Side-chain changes in a minibinder against a DUF4242 domain-containing protein

The site on this DUF4242 domain-containing protein from Roseobacteraceae poses a mixed chemical problem. Its strands and adjoining loops present nonpolar side chains among arginines and acidic residues, so a binder has to cover greasy surface while leaving nearby charges paired or exposed to water.

Target sequence: MDLYMIRRRSAWADESELEKTAETSARIGNEDMPDKVRWIRSYVIKERDGRLGTACIYEAVDEDALREHARCVGMPGDDILPIGATVVVRPDPA

Starting minibinder, 83 residues: MSKEERDMELLLRVFDIAEREVRKRFPNYVVVGGTATMIREDFFMFDFWLRLKGSDAKYNIKVTVFVDLDENGDPWMNFVVEQ

All structures and shifts in binding described here are computed, and none is confirmed by measurement. Each mutant is made from the working design, the best one so far, and compared with it. Target residues are always labelled as such, and all others belong to the binder.

The predicted effect of V80K on binding is unfavorable. In the starting design, V80 on strand 4 rests against target Y43. The mutant cannot be placed reliably on the target, so the contacts of lysine are unknown, but a flexible, charged side chain is plausibly a poor substitute beside that ring.

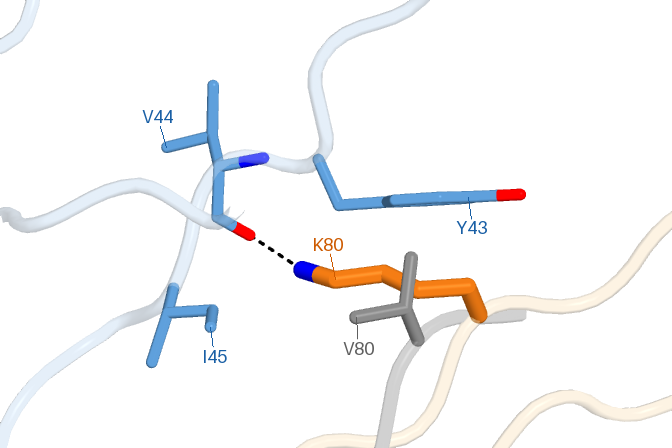
V80K is shown near target Y43, V44 and I45, with the old side chain gray, the new one orange and target residues blue. Here and below, any dashes link polar atoms that lie close in one sampled model; the description keeps to bonds found in a majority of the models.

For E19S+W76D+E82I, modelled binding is greatly weakened relative to the working design. E19 on helix 1 forms a salt bridge with target R90, while on strand 4 W76 lies against target R48 and E82 pairs with target R41. No dependable complex emerges. Removing two charge pairs and a broad aromatic surface could explain this, although their shares cannot be separated.

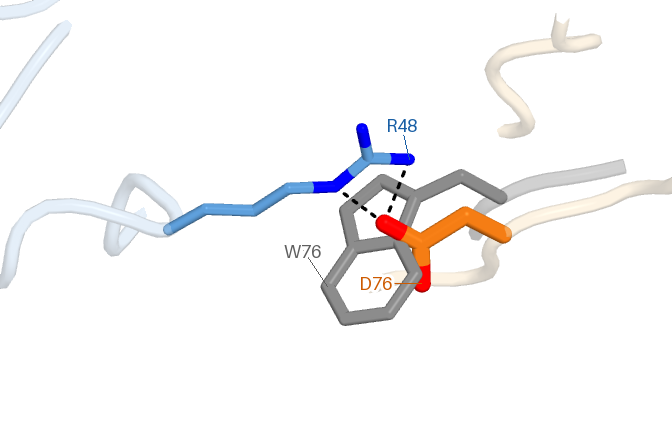
W76D is shown beside target R48.

Mutant E19L+A36L+D68E is predicted to lower affinity sharply, and its position on the target is unresolved. It removes the acid facing target R90, enlarges A36 on strand 1, which only grazes target T86 and V87, and lengthens D68 on strand 3, the partner of target R9. Lost charge, crowding and altered salt-bridge geometry are all possible causes.

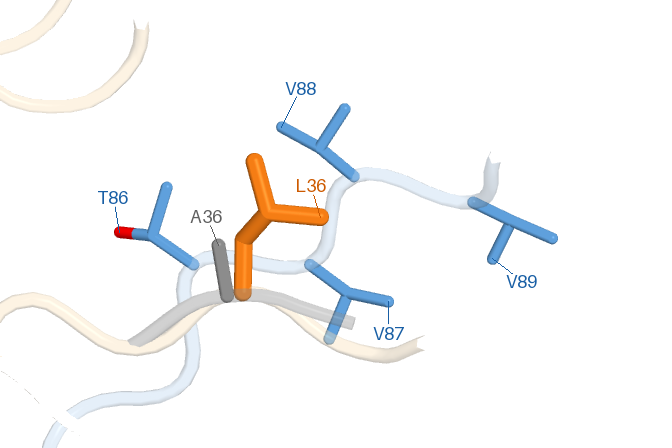
A36L is shown with target T86, V87, V88 and V89, with the mutant laid onto the earlier design's pose.

F15L has an unfavorable computed effect on binding. F15 on helix 1 makes only glancing contact with target R90, and the mutant gives no trustworthy binding arrangement. So light a contact does not explain the loss.

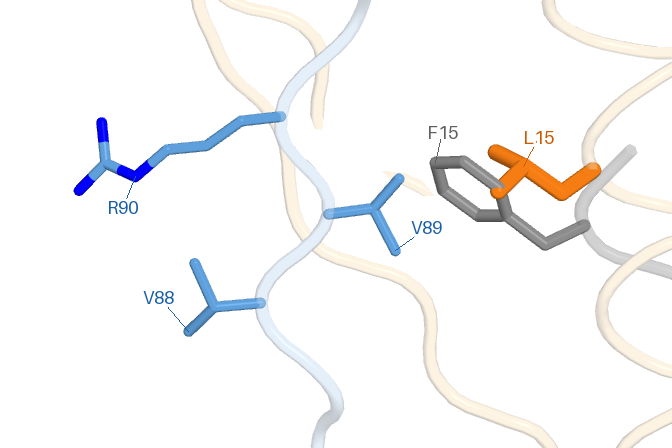
F15L is shown near target V88, V89 and R90.

With D16M+E19F+F43Y, binding is expected to be much weaker than in the working design. D16 on helix 1 has no consistent partner, E19 pairs with target R90, and F43 on strand 2 sits against target M5, R7 and L81. The new contacts are uncertain. The missing E19 charge may be responsible, as may a hydroxyl added to a ring in partly nonpolar surroundings.

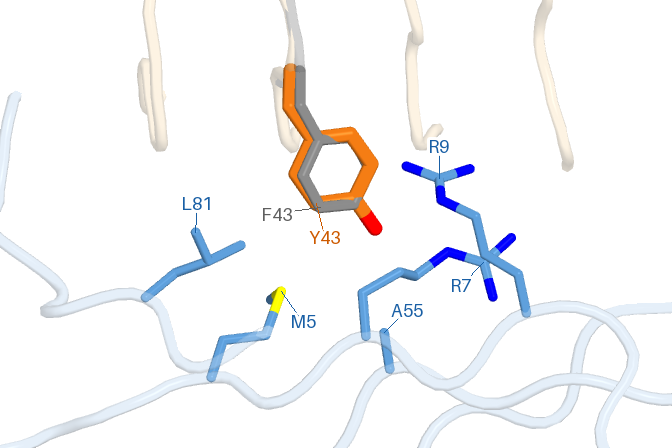
F43Y is shown with target M5, R7, R9, A55 and L81, with the mutant superimposed on the earlier design's pose.

Mutant E19P is computed to be strongly affinity-lowering and has no well-defined placement. Proline cannot keep the salt bridge to target R90 and also tends to disrupt helices. Every mutant lacking E19 fares badly, which suggests that its charge matters, but even this single change cannot separate charge from helix damage.

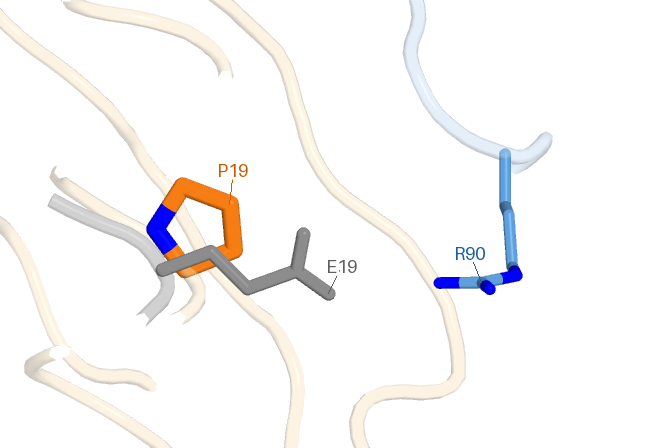
E19P is shown beside target R90.

The predicted effect of A36M is highly unfavorable. The small A36 side chain lies close to target T86 and V87, near where binder strand 1 pairs with a target strand. The mutant's contacts cannot be assigned, but methionine may be too long to let the two backbones approach.

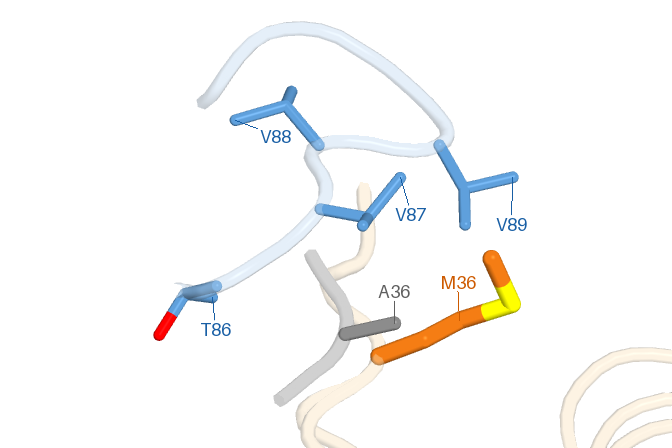
A36M is shown alongside target T86, V87, V88 and V89.

For A36D+I39M+W76Y, modelled binding falls far below that of the working design, without a reliable complex. Beforehand, A36 brushes target T86 and V87, I39 on strand 1 touches target M5 and L81, and W76 covers target R48. Aspartate is a poor strand former and costly to bury, so A36D is a reasonable suspect, though the other changes may contribute.

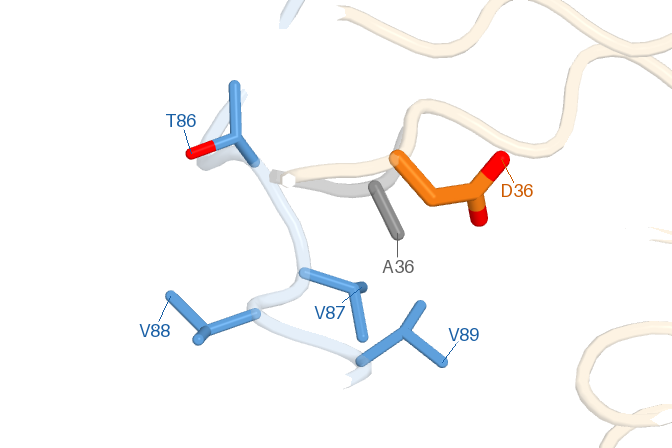
A36D is shown alongside target T86, V87, V88 and V89.

Mutant V30L+G34L+A36L is expected to lose a great deal of affinity. All three positions lie on strand 1, where V30 has no lasting target contact, G34 makes backbone hydrogen bonds with target V89 and R90, and A36 approaches target T86 and V87. No convincing fit is found, perhaps because leucines at 34 and 36 obstruct strand pairing.

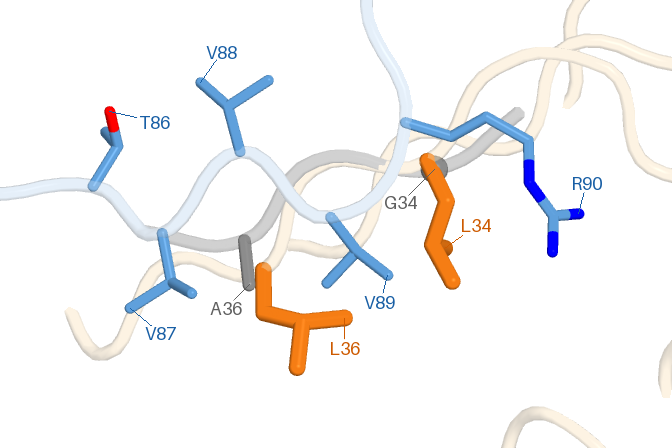
G34L and A36L are shown with target T86, V87, V88, V89 and R90.

G34W has a strongly unfavorable computed effect on binding and leaves the docking uncertain. It puts the largest side chain where the binder backbone meets that of target V89 and R90. A likely inference is that glycine suits this position because it takes up so little room.

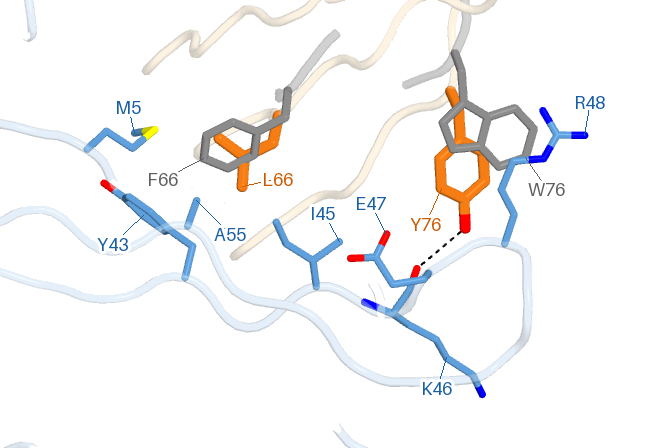
F66L and W76Y are shown with target M5, Y43, I45, K46, E47, R48 and A55.

That single change follows another mutant of the same working design, D16Q+F66L+W76Y, whose modelled binding is also greatly weakened. D16 has no steady partner, but F66 on strand 3 spans target M5, Y43, I45 and A55, and W76 meets target R48. The new contacts are unresolved. Shrinking two aromatic residues together may remove too much packing, and the starting sequence remains the working design.

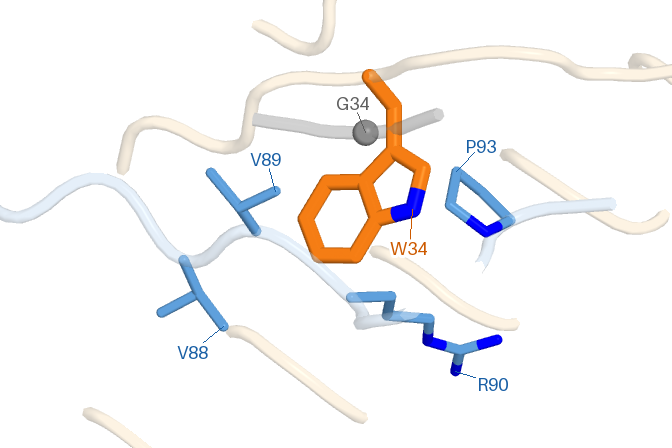
G34W is shown near target V88, V89, R90 and P93.

Mutant I39L is predicted to be strongly affinity-enhancing and becomes the working design. Leucine on strand 1 touches target M5 and L81, just as isoleucine does, while T35 gains contact with target T86. Moving the side-chain branch one carbon outward may let the strand settle better against the target, although the contacts alone do not account for so large a gain.

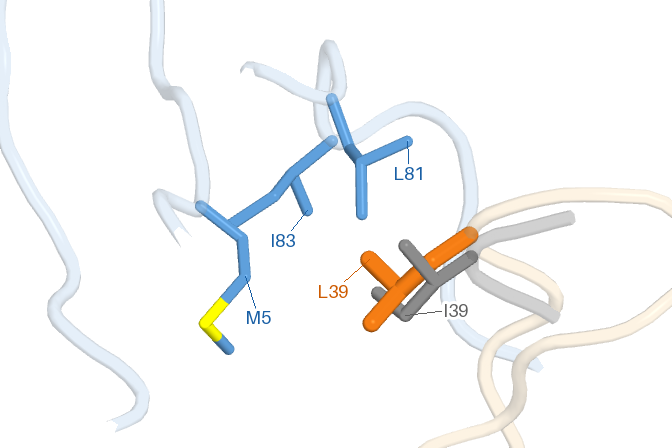
I39L is shown with target M5, L81 and I83.

The predicted effect of E9A+E41R+F66L on binding is unfavorable. Position 9 on helix 1 and position 41 in a loop have no steady target contact before or after. L66 keeps target Y43 and I45 but does not reach target M5 and A55. Elsewhere, M8 loses target V87, L39 loses target L81, M45 gains target Y43, and D68 pairs with target R7 while nearing the like charge of target E47. Reduced packing may outweigh the gains, but no single change can be blamed.

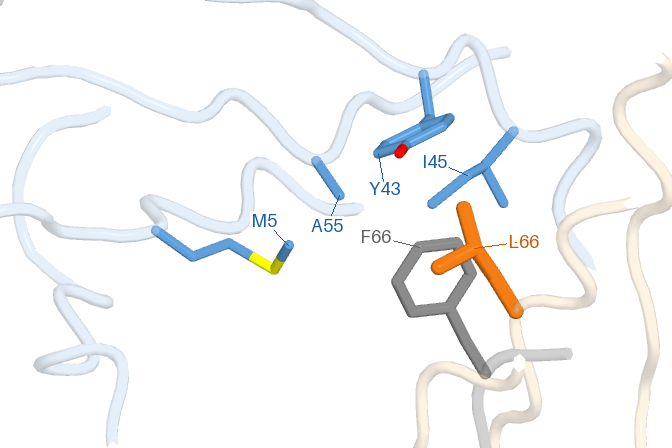
F66L is shown with target M5, Y43, I45 and A55.

With L12Y+F15D+V80N, computed binding is weaker than in the working design. On helix 1, Y12 loses the light contact of leucine with target V89, and F15, which in this design lies against target V89, gives way to an aspartate paired with target R90. N80 still touches target Y43. M45 shifts from target M5 to target Y43, T35 leaves target V88, W49 leaves target P93, and D68 again approaches target R7 and E47. The new salt bridges apparently do not repay the lost nonpolar contact.

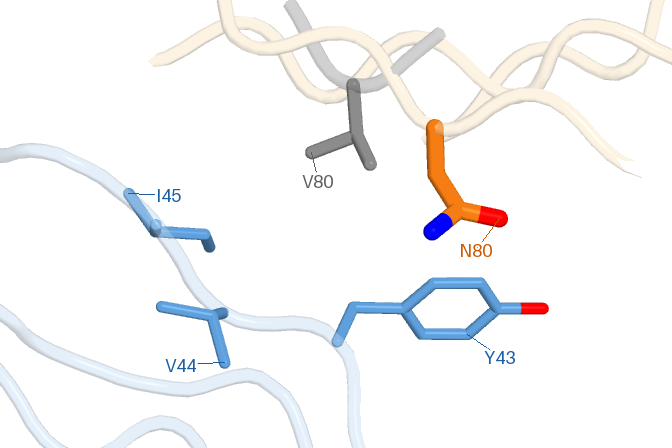
V80N is shown near target Y43, V44 and I45.

Mutant G33Y+F66L+V80Y is predicted to enhance affinity, and all three changes join I39L in the working design. G33 on strand 1 only skims target R90 and P91, whereas Y33 lies against target V88, P91 and D92. Y80 keeps target Y43, adds target V44 and hydrogen-bonds to that residue's backbone. L66 again gives up target M5 and A55, but F43 now reaches target A55. D16 and D42 gain salt bridges to target R90 and R9, respectively, while M8, L39 and W49 lose target V87, L81 and P93. Because F66L also occurs in poorer mutants, the tyrosines are the likelier source of the gain, though neither is tested alone.

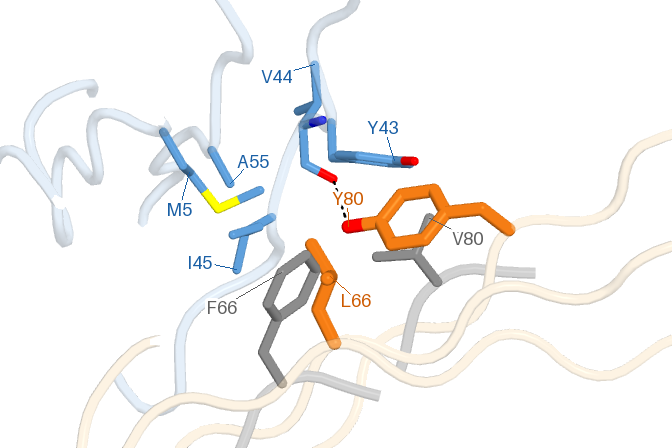
F66L and V80Y are shown with target M5, Y43, V44, I45 and A55.

F43V has an unfavorable modelled effect on binding. The ring on strand 2 spans target M5, R7, A55 and L81, of which valine keeps only the last. L39 picks up target L81 and I83, but M45 loses target M5 and D42 loses its salt bridge to target R9. Valine appears too short to cover this patch.

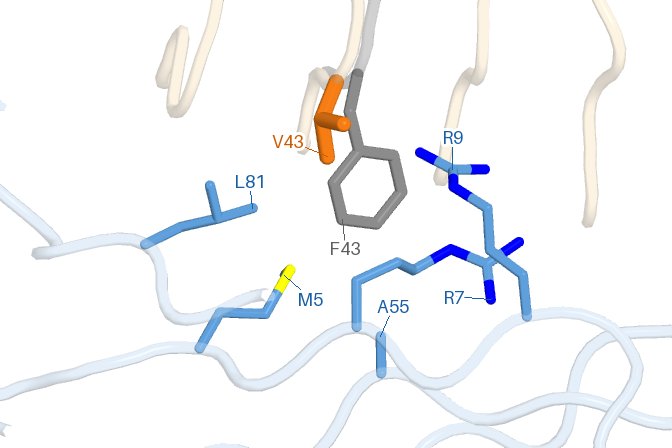
F43V is shown with target M5, R7, R9, A55 and L81.

For R40K, predicted binding is essentially unchanged, and the working design keeps arginine. Either side chain on strand 1 pairs with target D79, touches target L81 and sits near the positive charge of target R9. A long, positively charged side chain seems sufficient, with no evident need for the guanidinium group.

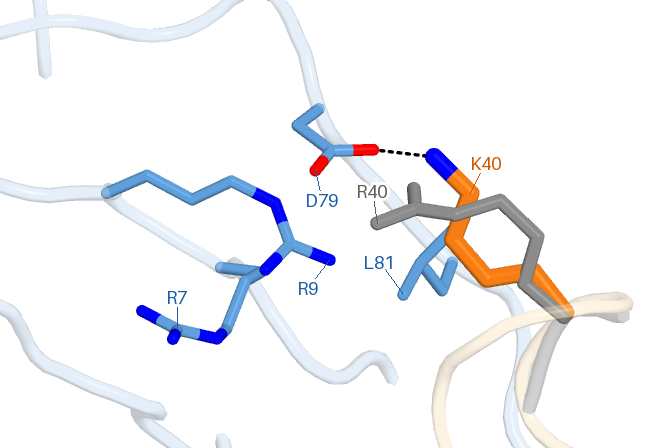
R40K is shown with target R7, R9, D79 and L81.

Mutant D74E is computed to be roughly affinity-preserving and is not carried forward. Position 74 on strand 4 hydrogen-bonds to target R48 through its backbone in both designs, which may explain why side-chain length matters little. E19 loses its packing against target R90 and D42 its salt bridge to target R9, without a clear cost.

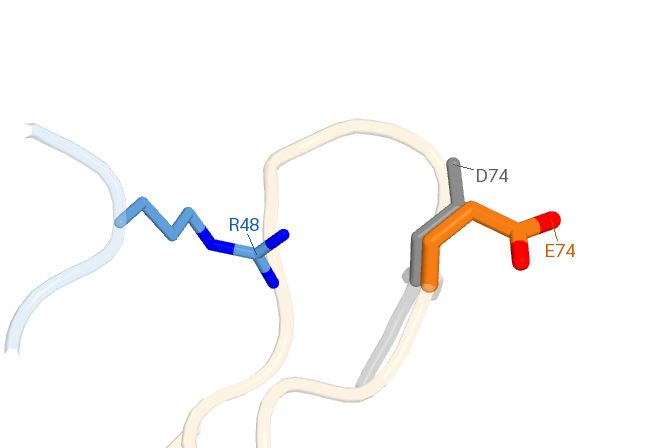
D74E is shown beside target R48.

The best design overall is G33Y+I39L+F66L+V80Y. It is predicted to bind far better than the starting design, and its interface is modelled with confidence.

Final sequence: MSKEERDMELLLRVFDIAEREVRKRFPNYVVVYGTATMLREDFFMFDFWLRLKGSDAKYNIKVTVLVDLDENGDPWMNFYVEQ

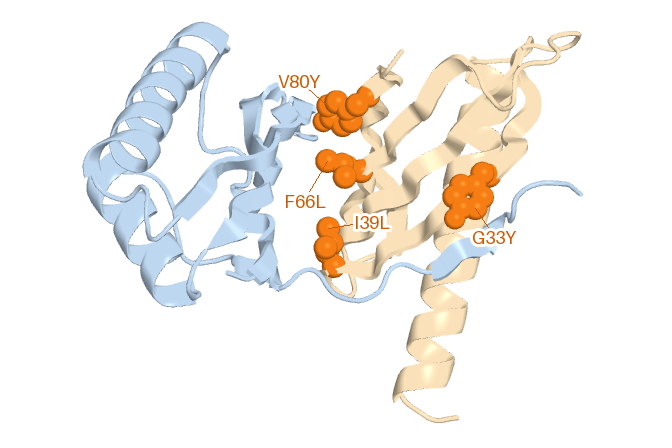
The whole final complex is shown with the target pale blue, the binder pale orange and the side chains that differ from the start as orange spheres.

The predictions favor a binder that pairs a strand with the target, using the backbone of G34 against target V89 and R90 and that of A36 against target V87. Both positions are best kept small, whereas neighboring position 33 accommodates a tyrosine that reaches target V88, P91 and D92. Around target M5 and L81, they favor leucine at 39, the clearest single gain, and phenylalanine at 43. Target Y43, V44 and I45 are covered by L66 and Y80, a pair supported only in combination with Y33.

Around this core, the favored design holds F15 against target V89 and R90 and W76 against target E47 and R48. It offers acids to the target's arginines, with D16 and E19 facing target R90, D68 facing target R7 and R9, D70 facing target R48 and E82 facing target R41, although most of these pairs are not tested individually. Either arginine or lysine at 40 serves target D79. The predictions argue against bulk at 34 or 36, proline at 19, lysine at 80, smaller side chains at 15 or 43, and giving up nonpolar packing for an extra salt bridge.